Biochemist: A helical methionine sits at the heart of this site, ringed by antibody side chains. The target is acyl carrier protein from Owenweeksia hongkongensis: MSPAEVSEELLKFIQENLVDASLELTSKTDLHNVAGIDSMAMVEIILFIERKFGVSFSDDELNPKIFISVEVLSEAVLTHD

The starting binder is an antibody Fv, numbered sequentially along each chain: VH: QVQLVQSGAEVKKPGSSVKVSCKASGGTFYLFVISWVRQAPGQGLEWMGWILPILDKTNYAQKFQGRVIITADESSNTAYMELNSLKSEDTAVYYCAKEELLEVQGDSTNTALVMDIWGQGTMVTVSS VL: DIVLTQTPLSLPVSLGDQASISCRSSQSLLFGKGRTNLHWYLQKPGQSPKLLIYKVSNRASGVPDRFSGSGSGTDFTLKISRVEAEDLGVYFCSQYRYGKPFTFGAGTKLELK

Computed backbone of the complex, before any changes:
């Protein structure tokens, strides 16, 4: 899958389910401080990634830095091995 | 198939503490979201808090903040709820529940986390 | 915290009746592009609660089609088209709006007249 395809799927999921309707989400939007993504929403994102892309992050791979933006999160999905 | 099995009933004195266990089988425990909900006799359901082991995060209802401690032990696939400074009004059945991610009409982008899997409940009686 | 107010608190019925239970939220539960995390649970005597309906109107697996949910914003309704003995128990609405605590309504006891 391409970076654009992963990013597009993540943006759609987050925009439709996890942020206020007034927010225009982009791949660079600060997910915590601007989009208001809380801990439960992060878990929904992780579960969505597992179901959609077949990627399961270990405890060691999960840290707040991968949730900075959709761009960073997409990179984490694509480089997961 | 995920199942949640809780520890047995407890009788406690006022001022003491109780720690209820919730052992999970099936699934990938560190990805679980475990909520704790209590129900006093003849009363409604009261959400106490949850733990998200994957993020090492807890969130407590304001009413219980400072008295409740929710933890998880990934080596035993067990979540715990400890309630301190017990009072008679803490007499209740305590449930653990796992959140499930359910899709609306098979749409992976239209989902909800809901408490779909519940433990059997643990009766805690606080009496002098 | 978002308060859910259920009415009635007790609903006496005869088998075969229609039943209607209301859940009113102190704040709008609308979020995102129409996402509304309003759920219904049934607790039968001596049992753990069981999920009945999620996201306003979606029946959980194994739930008969005589159960339906509707509503938006702050006002939500659970209906049972023809009450059967297995439907007796206490019905709870619940909500989660991201950034706020999870809450339940006080419950509605569906019982025989």
């Amino acid at each position: 899958m391409s970076p654009a395809e992963v990013s597009e799927e993540l943006l759609k999921f987050i925009q439709e389910n996890l942020v206020d309707a007034s927010l225009e989400l982009t791949s660079k939007t600060d997910l915590h401080n601007v989009a208001g993504i809380d801990s439960m929403a992060m878990v929904e994102i992780i579960l969505f990634i597992e179901r959609k892309f077949g990627v399961s992050f270990s405890d060691d791979e999960l840290n707040p830095k991968i949730f900075i933006s959709v761009e960073v999160l997409s990179e984490a999905v694509l480089t997961h091995d | 198939q995920v199942q949640l099995v809780q520890s047995g009933a407890e009788v406690k004195k006022p001022g003491s503490s109780v720690k209820v266990s919730c052992k999970a089988s099936g699934g990938t425990f560190y990805l679980f979201v475990i909520s704790w909900v209590r129900q006093a006799p003849g009363q409604g359901l009261e959400w106490m808090g949850w733990i998200l082991p994957i993020l090492d995060k807890t969130n407590y209802a304001q009413k219980f903040q400072g008295r409740v401690i929710i933890t998880a032990d990934e080596s035993s696939n067990t979540a715990y709820m400890e309630l301190n400074s017990l009072k008679s009004e803490d007499t209740a059945v305590y449930y653990c529940a796992k959140e499930e991610l359910l899709e609306v009409q098979g749409d992976s982008t239209n989902t909800a986390l809901v408490m779909d899997i519940w433990g059997q409940g643990t009766m805690v009686t606080v009496s002098s | 915290d978002i308060v859910l107010t259920q009415t009635p608190l007790s609903l006496p019925v005869s088998l075969g009746d229609q039943a209607s239970i209301s859940c009113r939220s102190s704040q709008s539960l609308l979020f995102g592009k129409g996402r509304t995390n309003l759920h219904w649970y049934l607790q039968k005597p001596g049992q753990s609660p069981k999920l009945l309906i999620y996201k306003v109107s979606n029946r959980a697996s194994g739930v008969p089609d005589r159960f339906s949910g509707s509503g938006s914003g702050t006002d939500f309704t659970l209906k049972i088209s023809r009450v059967e003995a297995e439907d007796l128990g206490v019905y709870f609405c619940s909500q989660y709006r991201y950034g706020k605590p999870f809450t339940f309504g006080a419950g509605t006891k569906l019982e025989l007249k």

Structural biologist: None of these binders has been made or assayed; structures and outcomes alike are computed. That methionine is target M40, touched by heavy-chain V33, W50, L52 and L113 and light-chain Y96. Residues I mention without a chain are the target's.

Biochemist: Is heavy-chain L to W at position 55, with light-chain G to R at position 34, favourable for binding?

Structural biologist: Favourable, by prediction, and it becomes the running best. The tryptophan keeps leucine's contacts with S39, M42 and V43, reaches I46 and P64, and hydrogen-bonds to the L62 backbone. The arginine only grazes E16, though either swap could contribute.

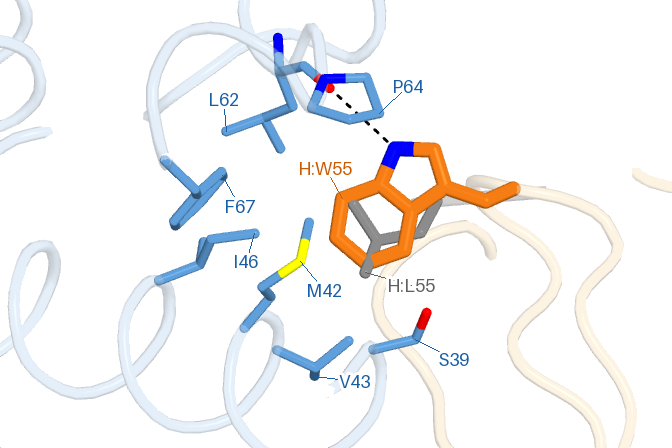
Heavy-chain L to W at position 55 near target M42, I46 and P64, with the old side chain gray, the new orange and the target blue. Throughout, dashed lines are the polar contacts of just the one model drawn; the description keeps to bonds found in a majority of the models.

Biochemist: Would heavy-chain Y to G at position 30 and I to Y at position 54 bind weaker or stronger than the running best?

Structural biologist: Weaker, the prediction says. Glycine gives up tyrosine's packing against S58 and D59 and its hydrogen bonds to the F57 and D59 backbones. The new tyrosine keeps isoleucine's L62 contact and bonds to the D59 backbone, apparently without compensating.

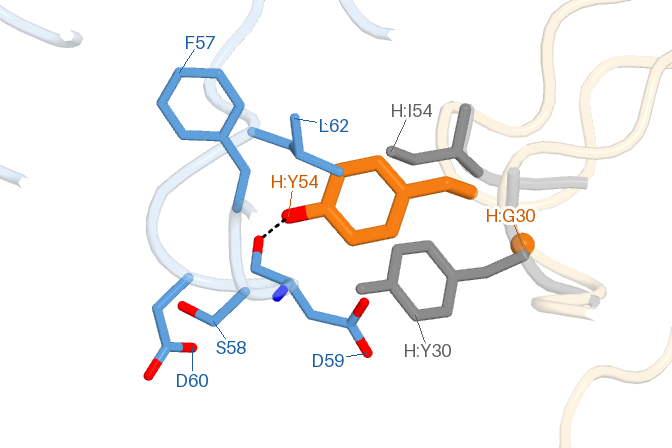
Heavy-chain Y to G at position 30 and I to Y at position 54, near target F57, D59 and L62.

Biochemist: Is heavy-chain Y to E at position 30, with light-chain F to N at position 31, worth synthesizing?

Structural biologist: No, predicted binding is far worse. Glutamate loses those backbone bonds and puts negative charge beside D59. Asparagine abandons phenylalanine's hydrophobic contact with L18 and V19.

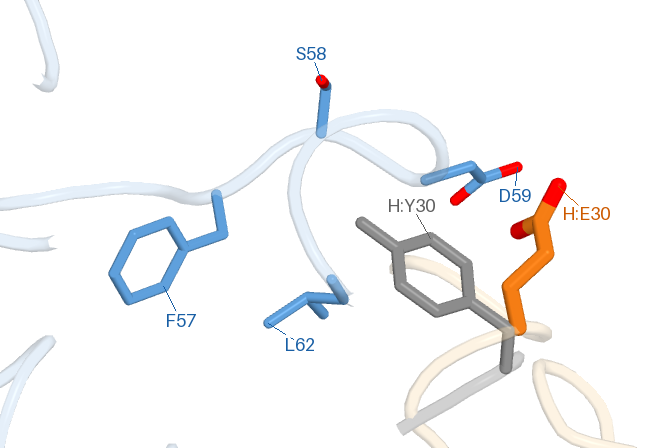
Heavy-chain Y to E at position 30, near target F57 and D59.

Biochemist: Take heavy-chain Y to R at position 30 and W to F at position 55, with light-chain Y to R at position 98 and G to R at position 99. Stickier?

Structural biologist: Yes, stickier as modelled, and the new running best. Heavy-chain R30 keeps the F57 bond and forms a salt bridge with D59, while heavy-chain F55 retains S39, M42 and V43. Light-chain R98 trades an E44 hydrogen bond for a D38 salt bridge, and both new light-chain arginines bond to the G36 backbone. Positive charge plausibly suits this acidic surface, but no swap is isolated.

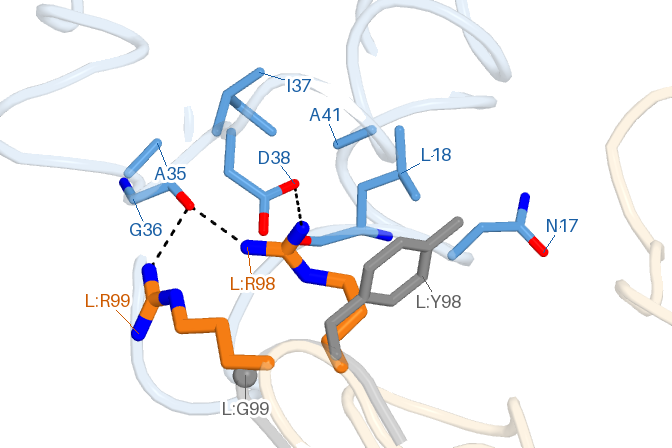
Light-chain Y to R at position 98 and G to R at position 99, near target G36 and D38.

Biochemist: Does heavy-chain R to K at position 30, with light-chain R to D at position 98, strengthen or weaken binding?

Structural biologist: Neither; predicted binding stays about the same, so the running best stands. Lysine preserves the D59 bridge. Aspartate loses the D38 bridge and sits near negatively charged E44; the contacts don't explain why that is tolerated.

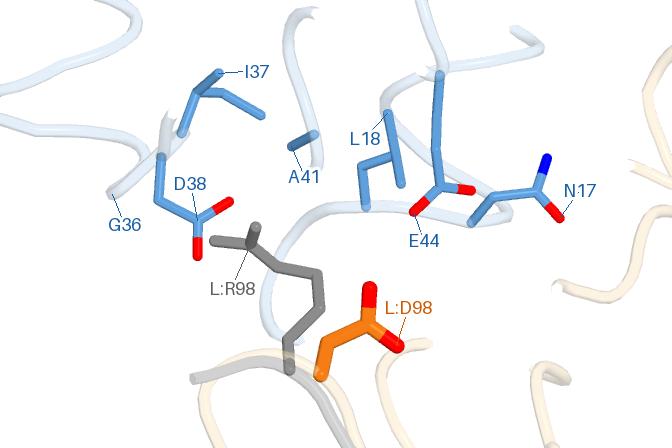
Light-chain R to D at position 98, near target D38 and E44.

Biochemist: Comment on heavy-chain R to Y at position 30, F to L at position 55 and L to R at position 101, with light-chain R to N at position 35.

Structural biologist: This mutant strongly disfavours predicted binding. Heavy-chain R101 leaves leucine's place against E44 and L47 and brings positive charge near R51. Heavy-chain Y30 loses the D59 bridge, and light-chain N35 loses one to E44. Heavy-chain L55 keeps phenylalanine's partners, so electrostatics seems the likelier problem.

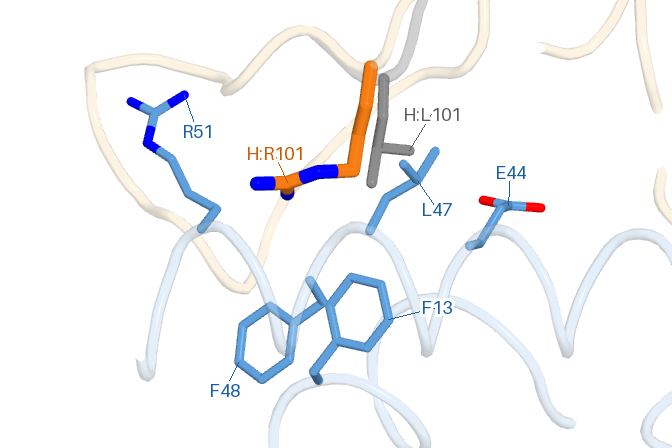
Heavy-chain L to R at position 101, near target L47 and R51.

Biochemist: Are heavy-chain L to F at position 52 and E to D at position 103 favourable or unfavourable?

Structural biologist: Very unfavourable, as computed. Phenylalanine shifts from S39 and M40 toward I46, perhaps too bulky for leucine's niche. The shorter aspartate keeps the R51 salt bridge but loses the accompanying packing.

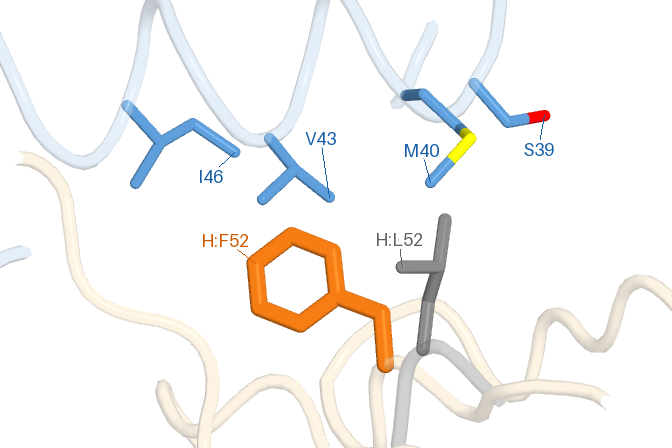
Heavy-chain L to F at position 52, near target M40 and I46.

Biochemist: Would heavy-chain L to A at position 52, with light-chain Y to H at position 96, bind weaker or stronger?

Structural biologist: Roughly equally, by prediction, so neither swap is kept. Alanine only brushes S39 and V43, but neighbouring side chains take up those contacts, and histidine sits more fully against M40 than tyrosine does. That may offset the loss.

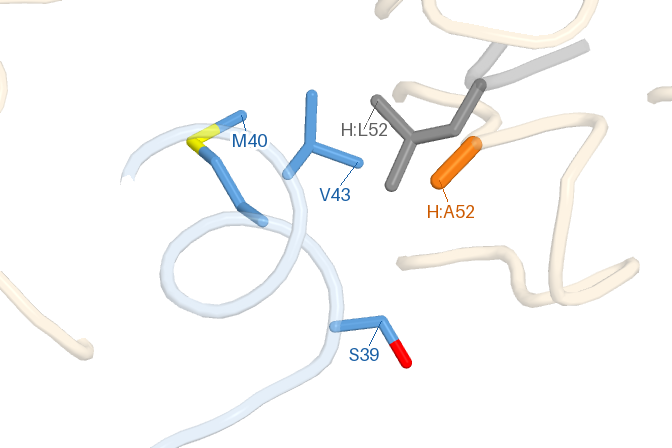
Heavy-chain L to A at position 52, near target S39, M40 and V43.

Biochemist: Should I synthesize heavy-chain S to R at position 108 and T to R at position 109, with light-chain F to D at position 31 and R to N at position 35?

Structural biologist: No, it is expected to bind worse. Heavy-chain R108 moves from F48 to R51 and K52. Heavy-chain R109 gains an E9 salt bridge but leaves F13 and F48 and faces positive K12 and K52. The light-chain swaps surrender the L18 and V19 packing and the E44 bridge.

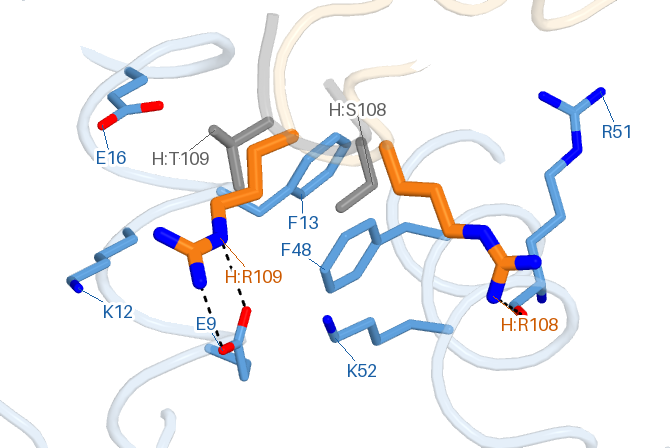
Heavy-chain S to R at position 108 and T to R at position 109, near target E9, K12 and K52.

Biochemist: Do heavy-chain L to H at position 52 and I to T at position 54, with light-chain F to N at position 31 and R to N at position 98, make it stickier?

Structural biologist: No, far less sticky in the prediction. Histidine leaves S39 and M40, though threonine still touches L62. Light-chain N31 lets go of L18 and V19, and light-chain N98 lacks the D38 bridge. Lost hydrophobic packing probably contributes.

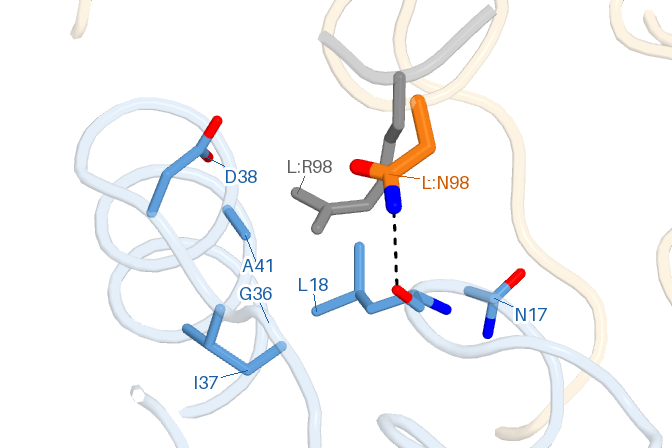
Light-chain R to N at position 98, near target L18 and D38.

Biochemist: Does heavy-chain F to L at position 55, with light-chain K to R at position 33, strengthen or weaken binding?

Structural biologist: It is predicted to weaken it. Leucine keeps phenylalanine's partners and adds L62, while arginine keeps Q15 and adds A21 and an E16 salt bridge. Heavy-chain L31 slips off I46, but the contacts offer no clear explanation.

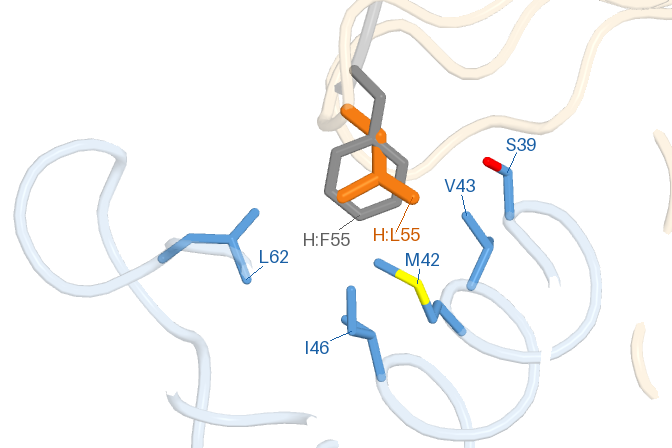
Heavy-chain F to L at position 55, near target M42, V43 and L62.

Biochemist: Does heavy-chain S to T at position 108, with light-chain R to K at position 99, favour or disfavour binding?

Structural biologist: Neither, as modelled, so the running best stays. Both swaps are conservative: threonine still rests on F48, and lysine still bonds to the G36 backbone.

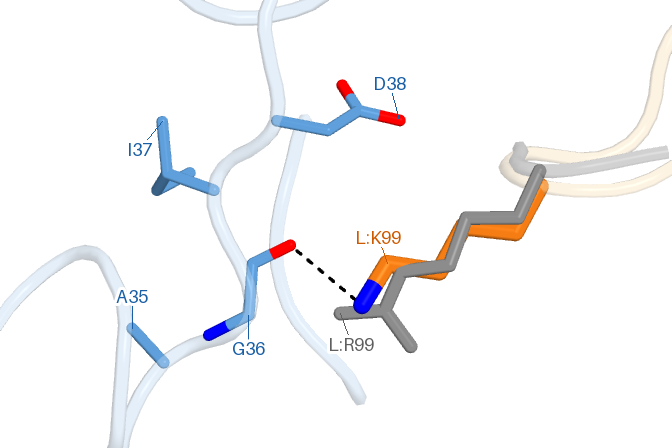
Light-chain R to K at position 99, near target G36.

Biochemist: Are heavy-chain I to T at position 54 and T to K at position 109 favourable?

Structural biologist: Strongly unfavourable, by prediction. Threonine keeps the L62 contact but offers less hydrophobic surface. Lysine pairs with E9, yet loses F13 and approaches K52, where repulsion may cancel the gain.

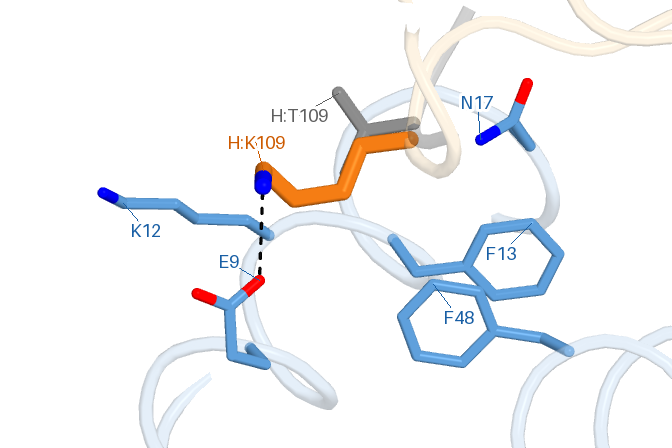
Heavy-chain T to K at position 109, near target E9, K12 and F13.

Biochemist: Would heavy-chain L to Q at position 101, with light-chain R to Q at position 98, bind weaker or stronger?

Structural biologist: Stronger, as computed, making this mutant the running best. Heavy-chain Q101 keeps L47, adds packing with F13 and R51, and hydrogen-bonds to R51 and the E44 backbone. A neutral amide seems to suit this partly greasy, partly charged patch. Light-chain Q98 gives up arginine's bonds and only skims the surface, and its share is unknown.

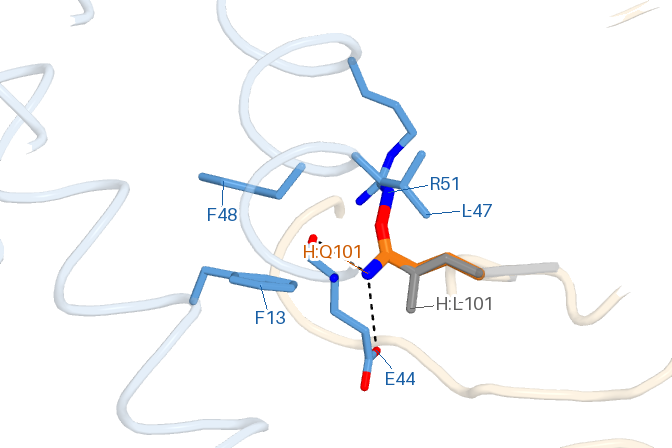
Heavy-chain L to Q at position 101, near target F13, E44 and R51.

Biochemist: Is heavy-chain L to I at position 113 worth making, with light-chain F to Y at position 31, Q to L at position 98 and R to S at position 99?

Structural biologist: No, expected binding is worse. Isoleucine loses M40, and serine exchanges arginine's bonds to the L18, A35 and G36 backbones for a bond to D38. Tyrosine retains L18 and V19, and leucine settles against L18 and A41, apparently without making up the difference.

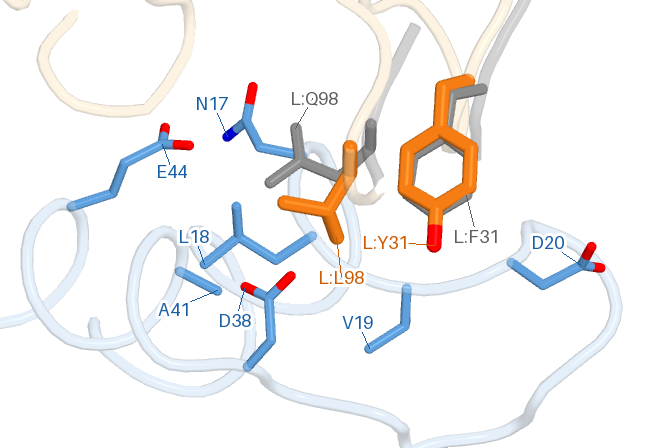
Light-chain F to Y at position 31 and Q to L at position 98, near target L18, V19 and A41.

Biochemist: Do light-chain F to Y at position 31 and N to D at position 37 make it stickier?

Structural biologist: No, much less sticky as modelled. Here tyrosine bonds to the L18 backbone instead of lying against L18 and V19. Light-chain position 37 has no lasting target contact either way, so any effect of its new charge is presumably indirect.

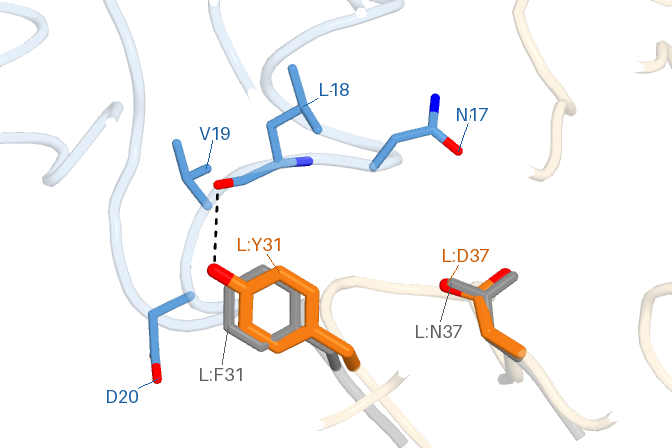
Light-chain F to Y at position 31 and N to D at position 37, with target L18 and V19.

Biochemist: Do heavy-chain P to I at position 53 and S to P at position 108 strengthen or weaken binding?

Structural biologist: Neither; predicted binding is about level, and the swaps are dropped. Heavy-chain position 53 stays off the target, and heavy-chain position 108 bonds to R51 through its own backbone, which proline preserves.

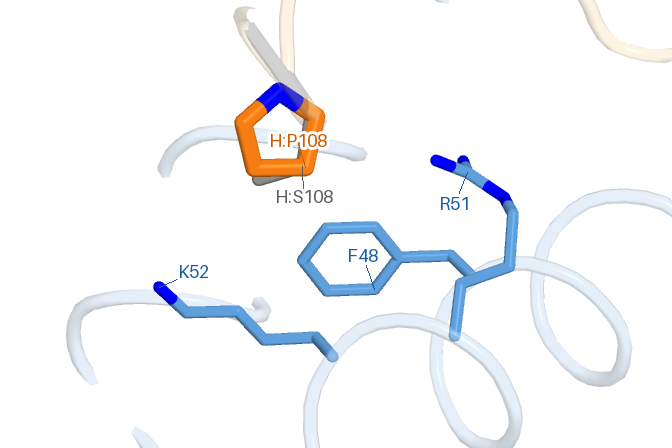
Heavy-chain S to P at position 108, near target R51.

Biochemist: Which design comes out best overall?

Structural biologist: The one carrying heavy-chain R30, F55 and Q101 with light-chain R34, Q98 and R99. Its modelled interface is confident, and it is predicted to bind far better than the start: VH: QVQLVQSGAEVKKPGSSVKVSCKASGGTFRLFVISWVRQAPGQGLEWMGWILPIFDKTNYAQKFQGRVIITADESSNTAYMELNSLKSEDTAVYYCAKEEQLEVQGDSTNTALVMDIWGQGTMVTVSS VL: DIVLTQTPLSLPVSLGDQASISCRSSQSLLFGKRRTNLHWYLQKPGQSPKLLIYKVSNRASGVPDRFSGSGSGTDFTLKISRVEAEDLGVYFCSQYRQRKPFTFGAGTKLELK

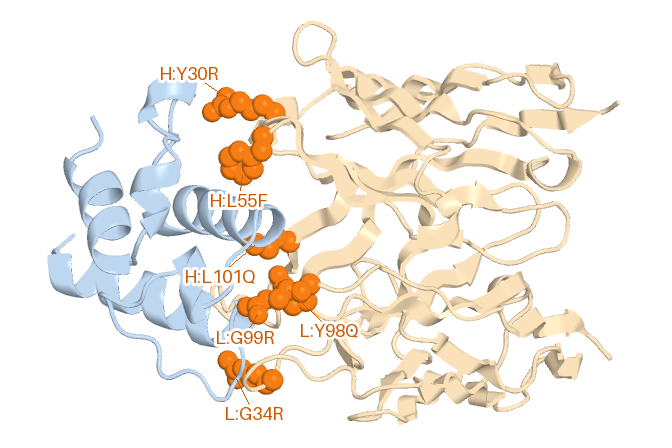
The final complex, with the target pale blue, the binder pale orange and side chains that differ from the start as orange spheres.

Biochemist: So what does this target want from a binder?

Structural biologist: The predictions favour a hydrophobic centre with a polar rim, though swaps always come in groups, so individual preferences are inferred. Heavy-chain V33, W50, L52 and L113 cover M40. An aromatic ring at heavy-chain position 55 suits M42 and V43, heavy-chain I54 suits L62, and light-chain F31 suits L18 and V19; every mutant replacing that phenylalanine fares worse.

Around the rim, they favour positive charge at heavy-chain position 30 for D59, and at light-chain positions 34, 35 and 99 for E16, E44 and the backbone around G36. Beside R51, they favour neutral heavy-chain Q101 and acidic heavy-chain E103. Light-chain position 98 and heavy-chain position 108 look more forgiving.

They argue against rings at heavy-chain position 52, acid facing D59, and positive charge at heavy-chain positions 101 and 109, where this otherwise acidic target presents K12, R51 and K52.